# Interface mutations in an antibody Fv against parvalbumin alpha

Target, parvalbumin alpha (residues unprefixed): MSMTDLLNAEDIKKAVGAFSATDSFDHKKFFQMVGLKKKSADDVKKVFHMLDKDKSGFIEEDELGFILKGFSPDARDLSAKETKMLMAAGDKDGDGKIGVDEFSTLVAES

Starting Fv (heavy chain H: and light chain L:, each numbered sequentially): VH: QVQLVQSGAEVKKPGASVKVSCKAFGYTFTISLIHWVRQAPGQGLEWVGWINAKSGETNYAQKFQGRVTMTRDTSISTAYMELSRLRSDDTAVYYCARSRHDGIFIDIWGQGTMVTVSS VL: DIQMTQSPSSVSASVGDRVTIACRASESINFVLNWYQQRPGKAPQLLIYAASRLRSGVPSRFSGSGSGTDFTLTINSLQPEDFATYYCQQSFDDPLTFGGGTKLEIK

Structure prediction before any mutation:
Amino acid sequence: MSMTDLLNAEDIKKAVGAFSATDSFDHKKFFQMVGLKKKSADDVKKVFHMLDKDKSGFIEEDELGFILKGFSPDARDLSAKETKMLMAAGDKDGDGKIGVDEFSTLVAES
Amino acid sequence: QVQLVQSGAEVKKPGASVKVSCKAFGYTFTISLIHWVRQAPGQGLEWVGWINAKSGETNYAQKFQGRVTMTRDTSISTAYMELSRLRSDDTAVYYCARSRHDGIFIDIWGQGTMVTVSS
Amino acid sequence: DIQMTQSPSSVSASVGDRVTIACRASESINFVLNWYQQRPGKAPQLLIYAASRLRSGVPSRFSGSGSGTDFTLTINSLQPEDFATYYCQQSFDDPLTFGGGTKLEIK
């Protein structure tokens, strides 16, 4: 299963392109533009598991900076500041990891 | 129990240096930044800088550049802050405190080390 | 550097009162704003991180709100152990900076 099995390829391209400038990333707008906000809870969990490359059950601090690459391999890395802001938004229990429930909440709040 | 334990109080003369230690217990030391924050008597909190416990990378507040050195020894889970060319307005309680490497919040503080600088 | 301004600098209140403390950043810090409690003679302790998230073990009478430049700590139904000094602190950019503190005193 690939990301384009769940999300529209043109929506991904537009969303990644909209945040190509360093320090421009806005996760709320990104999740809306990529079409993830419209997906079922089950589909959001599938996207989470594609982003969880080491299958730990969490998107960890060191993985989070590559989130755009999870949607499009050619996308840029997030800056350290952008990664910090996303972790702050998603890590509701303060353990430095984003689990599937936290990711789902993060998408839903968008 | 997760805790940070600091070395004891110091009395120094102007022009001297002080080195404060901060030993971590109950967690994997290298997952953290160790921050140093000071508080002059009756005053607020002032950030001095941090050291990455894993890499040894440091970041110091501009005010302390050239006078502060932060180091760590991962084999004994201990961070150090050395402040040189001390002056009377360096008199403060110096806290070590930890955050994750992302630095979003500081969750555990040491007990503080009083450094008194007087003639 | 991002300057943090707390108000009021002190407040007198009674057990059972509701108290609100304000914190303003000199520029947007998004919501990367933390609140600490410091009792006399003790190290600060984290209460709230990321503007509104309670640290585990912190009583629910504490709450935080705000984003951008304006933030609020609210303590509902004050208890005797809440009389302390409170600091806001931003982690958006280095250097980390603290507000000047708000001393909460018994009336």

All structures and binding effects reported here were predicted by computation, and none was measured in an experiment.

## 1. L:F92→M

The first candidate placed methionine at L:F92 in CDR-L3, where the phenylalanine rested against the target's helical residues K81 and M85. It underperformed in silico, so the starting Fv remained the working design. No reliable binding pose emerged, leaving the cause uncertain, although a flexible methionine may be costly to hold in place.

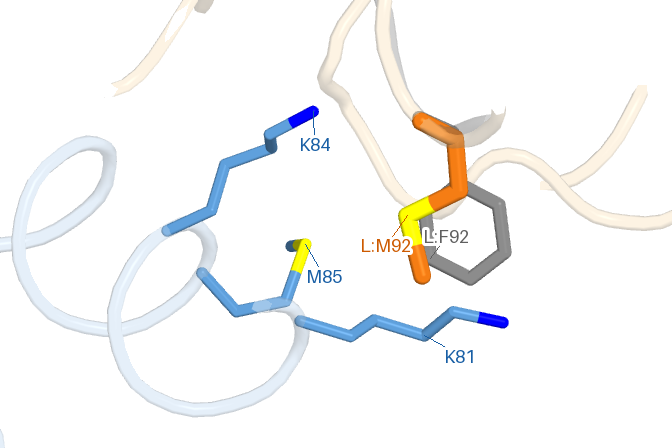
L:F92→M beside K81, K84 and M85, with the old side chain in gray, the new one in orange and target residues in blue. Each close-up shows one of several predicted models, with close polar atoms joined by dashes; the text follows the consensus of the predictions, so the two can differ.

## 2. H:H101→D

H:H101 in CDR-H3, which only grazed E61, was changed to aspartate. The mutation was predicted to be harmful and was dropped. The complex could not be modelled with confidence, but repulsion between the added carboxylate and E61 was a plausible cause.

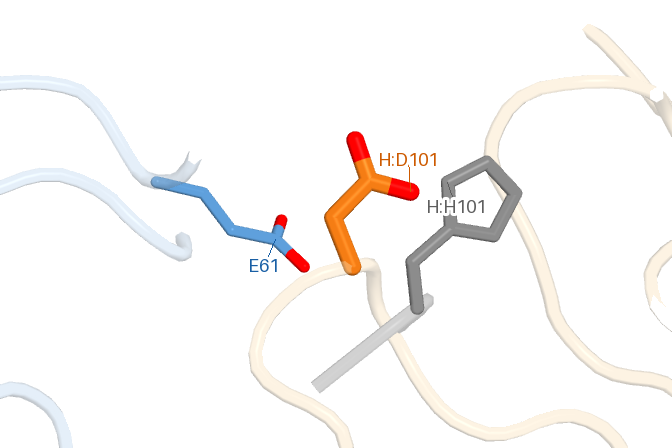
H:H101→D near E61, with the variant laid onto the earlier design's pose.

## 3. H:D102→W

Tryptophan replaced H:D102 in CDR-H3, an aspartate that lay against E61 and hydrogen-bonded to it through the backbone, despite their shared negative charge. This candidate came out behind in the prediction and was set aside. Its pose was uncertain. The large, rigid indole may have fitted poorly enough to outweigh any relief of charge repulsion.

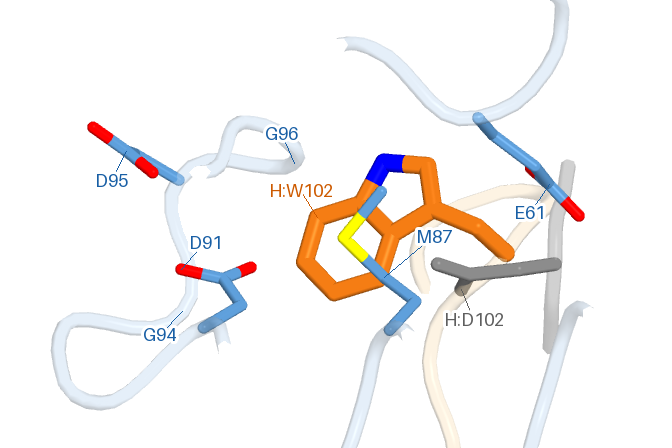
H:D102→W among target residues E61, M87, D91, G94, D95 and G96.

## 4. L:R53→D

This mutation reversed the charge of L:R53 in CDR-L2, which hydrogen-bonded to the backbone of A88, A89 and D91 and leaned on the similarly charged K92. The candidate was predicted to bind more weakly, and arginine stayed. No dependable pose was obtained. An aspartate side chain is short and cannot donate hydrogen bonds to backbone carbonyls, a loss that probably exceeded any attraction to K92.

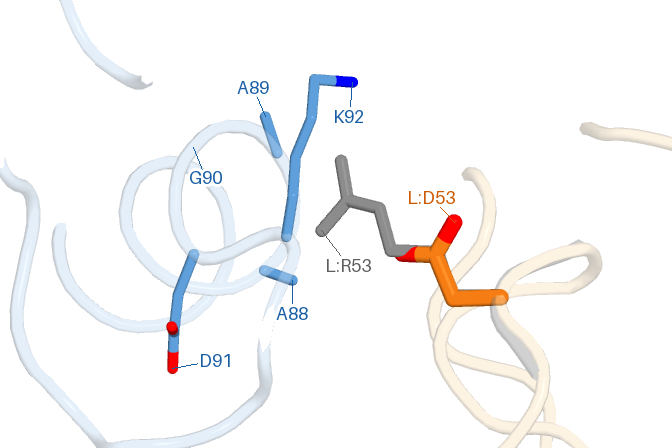
L:R53→D superimposed on the earlier design's pose, with target residues A88 through K92.

## 5. H:F105→Y

H:F105 in CDR-H3 lay against G94 in a target loop, and mutation to tyrosine added a hydroxyl to its ring. The candidate underperformed in silico and was not kept. Its contacts could not be assigned reliably. One possibility was that the hydroxyl lacked room or a hydrogen-bonding partner near the loop.

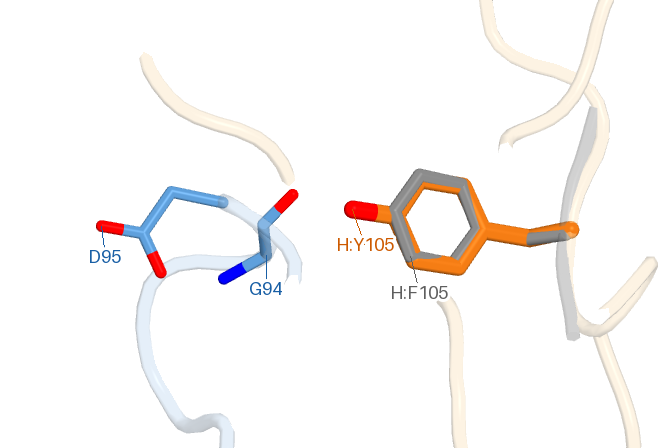
H:F105→Y near G94 and D95, overlaid on the earlier design's pose.

## 6. L:F31→I

Isoleucine was substituted for L:F31 in CDR-L1, whose ring covered the helical residues A88 and A89. The mutation was predicted to be helpful and entered the working design. L:I31 touched only A88, so added contact did not explain the gain. A compact, branched side chain may have sat more comfortably than a ring against these small alanines.

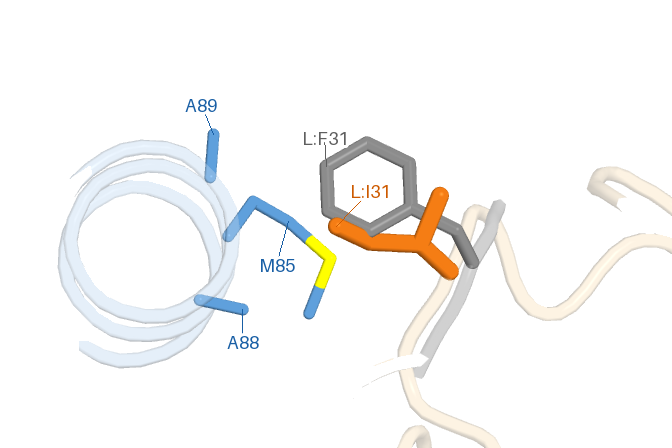
L:F31→I alongside target residues M85, A88 and A89.

## 7. H:D102→Q

H:D102, still lying against E61 and bonded to it through the backbone, was changed to neutral glutamine. The candidate came out far behind the working design in the prediction and was discarded. There was no trustworthy pose to interpret, but the result suggested that removing the negative charge was not sufficient at this position.

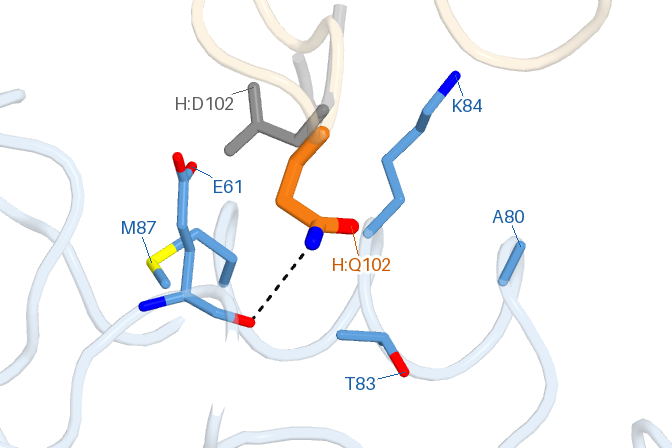
H:D102→Q with target residues E61, A80, T83, K84 and M87.

## 8. H:D102→L

The same aspartate beside E61 was next replaced by leucine. This candidate was predicted to bind more tightly and became the working design, now carrying L:F31→I/H:D102→L.

H:L102 lacked the backbone hydrogen bond but stayed against E61 and also reached T83, K84 and M87. Nearby, H:R100 lost its salt bridge with D91, its hydrogen bond to the G94 backbone and its contact with G96. The new packing apparently outweighed those losses. Given the tryptophan and glutamine results, the site seemed to favor a moderately sized aliphatic group, which can meet methionine and the nonpolar portions of threonine and lysine.

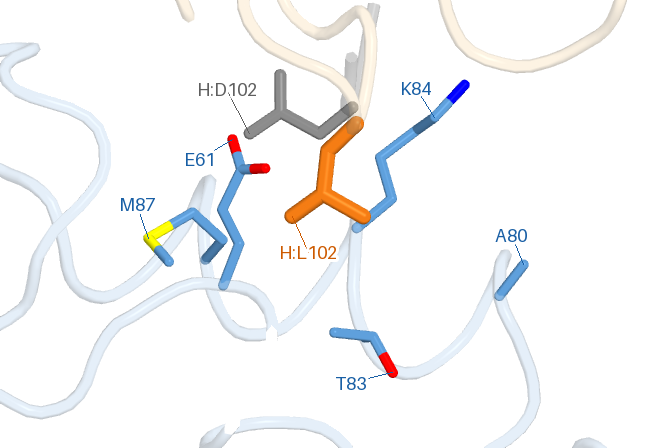
H:D102→L among target residues E61, A80, T83, K84 and M87.

## 9. L:F92→G

Mutation to glycine removed the L:F92 side chain that lay over K81 and M85. The candidate came out about level in the prediction, and the working design kept phenylalanine. L:G92 only brushed K81, K84 and M85, while L:V32 gained contact with M85 and H:L102 lost contact with K84. The ring thus appeared to contribute little overall, or its loss was offset by neighboring adjustments.

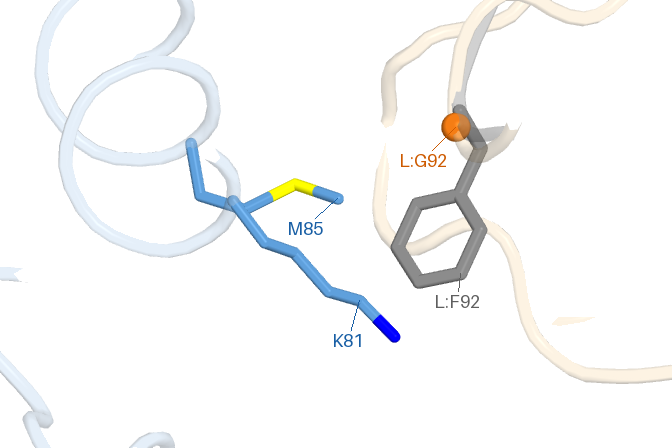
L:F92→G next to target residues K81 and M85.

## 10. H:L102→V

H:L102, in contact with E61, T83, K84 and M87, was shortened to valine. The mutation was predicted to be harmless but offered no advantage, so leucine remained. Valine met the same residues and formed a backbone hydrogen bond to E61, and L:D93 additionally settled against K81. The tie supported the inference that either branched aliphatic residue could serve this patch.

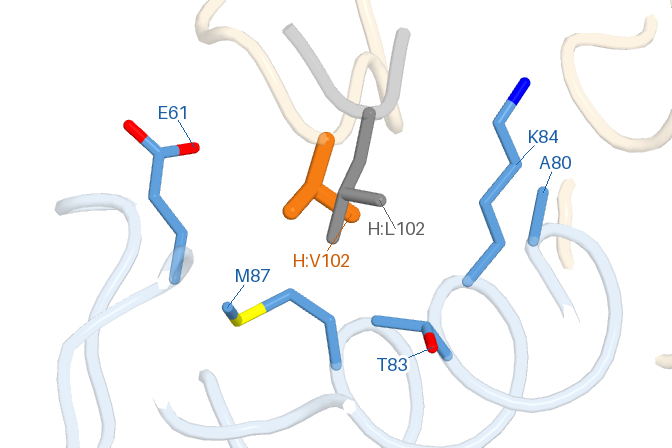
H:L102→V shown with E61, A80, T83, K84 and M87 of the target.

## 11. H:I104→E

Glutamate replaced H:I104 in CDR-H3, which sat against K84, M87 and A88 on the target helix. Predicted binding was far weaker, and the mutation was rejected. No pose could be assigned with confidence. Although glutamate could in principle pair with K84, it probably put a charge where the surface called for hydrophobic packing.

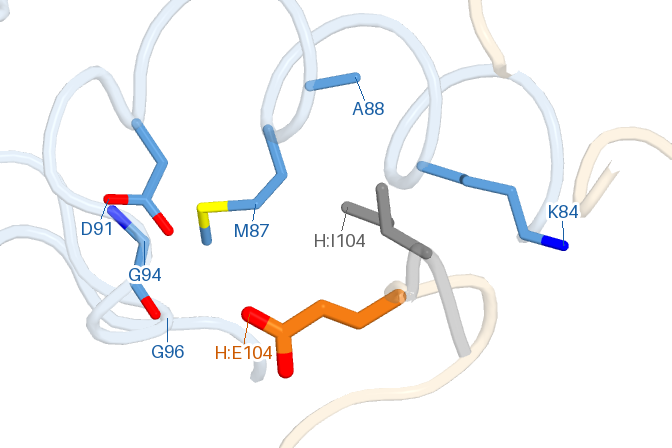
H:I104→E laid onto the earlier design's pose, near K84, M87, A88, D91, G94 and G96.

## 12. L:D93→Q

L:D93 in CDR-L3, which formed a salt bridge with K81, was mutated to glutamine. The candidate performed about as well as the working design in silico and was not adopted. L:Q93 hydrogen-bonded to K81 and lay along it, while H:L102 lost contact with K84. A neutral polar partner appeared able to substitute for the charge pair.

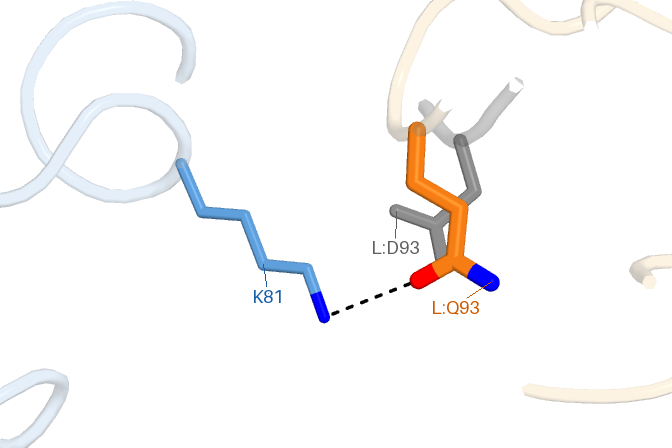
L:D93→Q beside target residue K81.

## 13. L:F92→L

Leucine was introduced at L:F92, where the ring still contacted K81 and M85. This candidate outperformed the working design by a large margin in silico, and the mutation was carried forward.

L:L92 kept both contacts, and further packing appeared between L:V32 and M85, L:D93 and K81, and H:R100 and E61. Leucine may have preserved a hydrophobic contact while letting its neighbors settle closer than the ring allowed. On that reading, glycine gave up too much surface and methionine lacked the compact, branched shape, although methionine was tested in an earlier background.

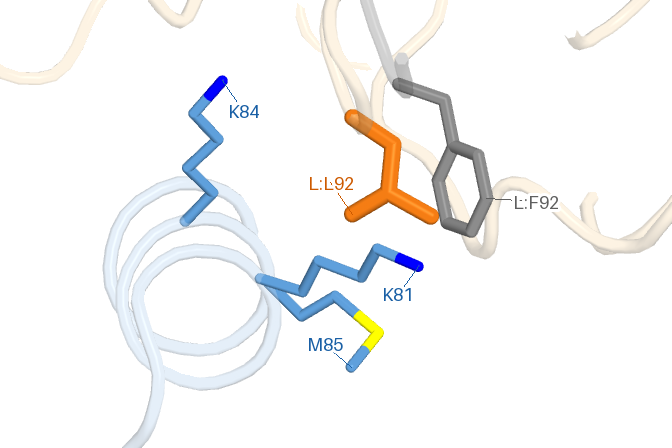
L:F92→L with target residues K81, K84 and M85.

## 14. L:N30→V

L:N30 in CDR-L1, which touched M85, was changed to valine. The prediction put this candidate behind, and asparagine was retained. Valine still reached M85, but L:V32 no longer did. Branching close to the backbone may have shifted the loop, so that greater hydrophobicity at one position cost packing at another.

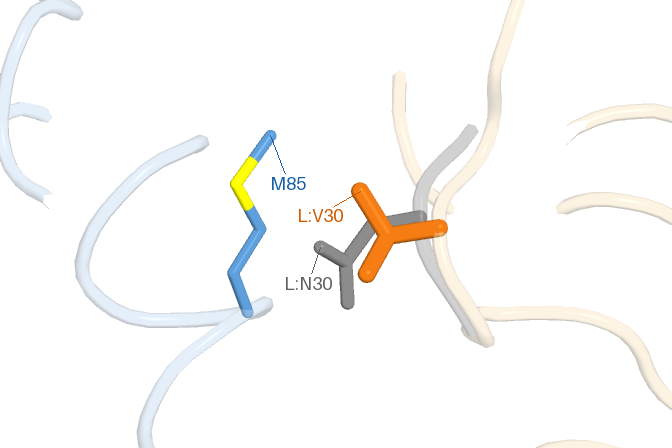
L:N30→V next to target residue M85.

## 15. H:G103→R

Arginine was placed at H:G103, a CDR-H3 residue with no consistent target contact. The mutation was predicted to be very harmful and was left out. H:R103 pressed against K84, bringing positive charges together, and H:R100 gained contact with D95. Repulsion was a likely cause, and the loop may also have depended on glycine's backbone freedom.

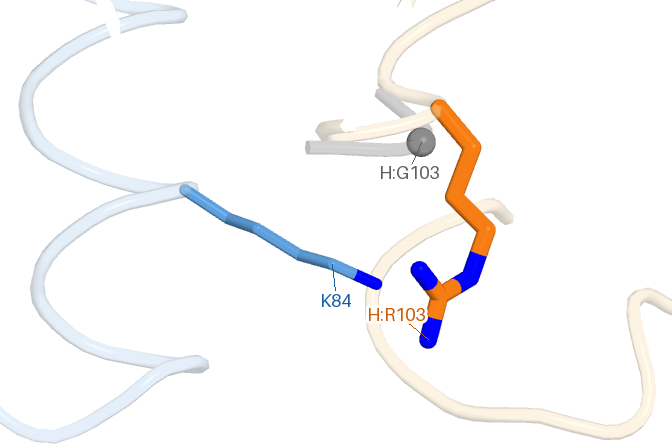
H:G103→R beside target residue K84.

## 16. L:D93→Q

Glutamine was tested again at L:D93, now adjacent to L:L92, with the aspartate both salt-bridged to K81 and resting against it. Predicted binding was essentially unchanged, so aspartate stayed. Glutamine kept the packing and replaced the salt bridge with a hydrogen bond, again suggesting that K81 accepted a neutral partner.

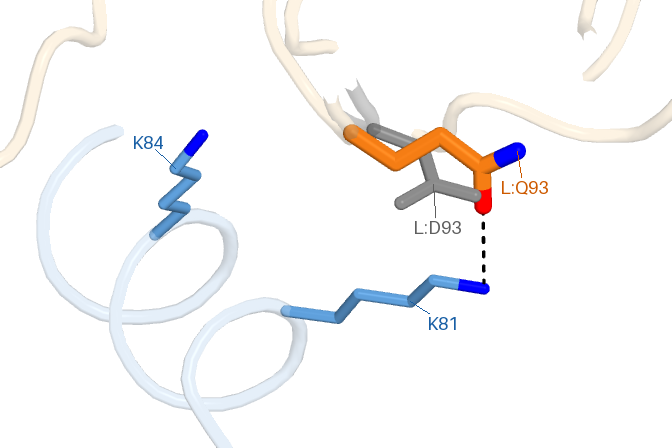
L:D93→Q with target residues K81 and K84.

## 17. H:R100→L

Leucine replaced H:R100 in CDR-H3, which by this stage formed a salt bridge with E61 and lay against E61 and G96. The candidate came out neither ahead nor behind in the prediction, and the working design was unchanged. H:L100 touched only E61, while H:L102 gained a backbone hydrogen bond to that residue. This bond may have compensated for the salt bridge, or the bridge may have contributed little.

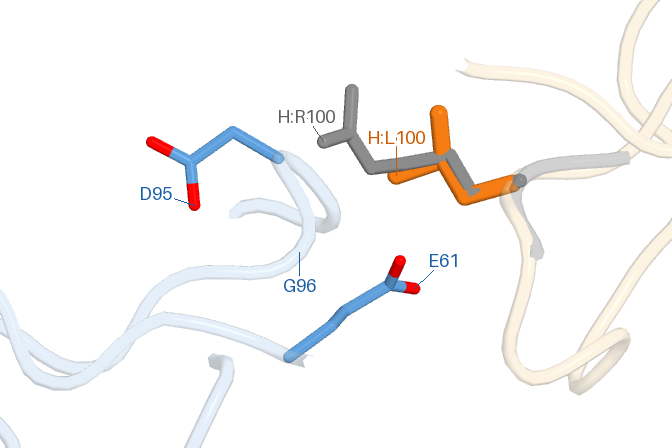
H:R100→L near target residues E61, D95 and G96.

## Final design

The best design overall was candidate 13, carrying L:F31→I/H:D102→L/L:F92→L. It was predicted to bind far more tightly than the starting Fv, and its interface was modelled with confidence.

Final sequence: VH: QVQLVQSGAEVKKPGASVKVSCKAFGYTFTISLIHWVRQAPGQGLEWVGWINAKSGETNYAQKFQGRVTMTRDTSISTAYMELSRLRSDDTAVYYCARSRHLGIFIDIWGQGTMVTVSS VL: DIQMTQSPSSVSASVGDRVTIACRASESINIVLNWYQQRPGKAPQLLIYAASRLRSGVPSRFSGSGSGTDFTLTINSLQPEDFATYYCQQSLDDPLTFGGGTKLEIK

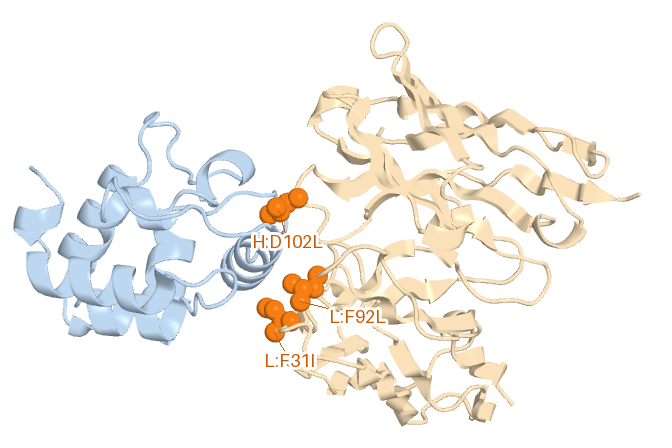
The whole final complex, with the target in pale blue, the binder in pale orange and the side chains changed by L:F31→I/H:D102→L/L:F92→L as orange spheres.

## What the predictions favored

Along the target's helical surface from K81 to A89, the predictions favored compact aliphatic side chains: leucine or valine at H:102 against T83, K84, M87 and nearby E61, isoleucine at H:104 against K84, M87 and A88, isoleucine at L:31 against A88, and leucine at L:92 against K81 and M85. Fit seemed to matter more than bulk or hydrophobicity alone, since asparagine was preferred to valine at L:30.

Toward the adjoining loop, the modelled interface used hydrogen bonds to the target backbone, from L:R53 to A88, A89 and D91 and from the framework residue L:Y49 to K92 and G94, with H:F105 covering G94. L:Y49 was never varied, nor were L:V32 and L:S91 on the helix side, so their roles rested on the structures alone. The salt bridges appeared replaceable, as L:93 tolerated glutamine and H:100 tolerated leucine.

The predictions argued against acidic residues at H:101 or H:102 near E61, glutamate at H:104, arginine in place of H:G103 near K84, and charge reversal at L:53. They also disfavored tryptophan or glutamine at H:102, tyrosine at H:105 and methionine at L:92.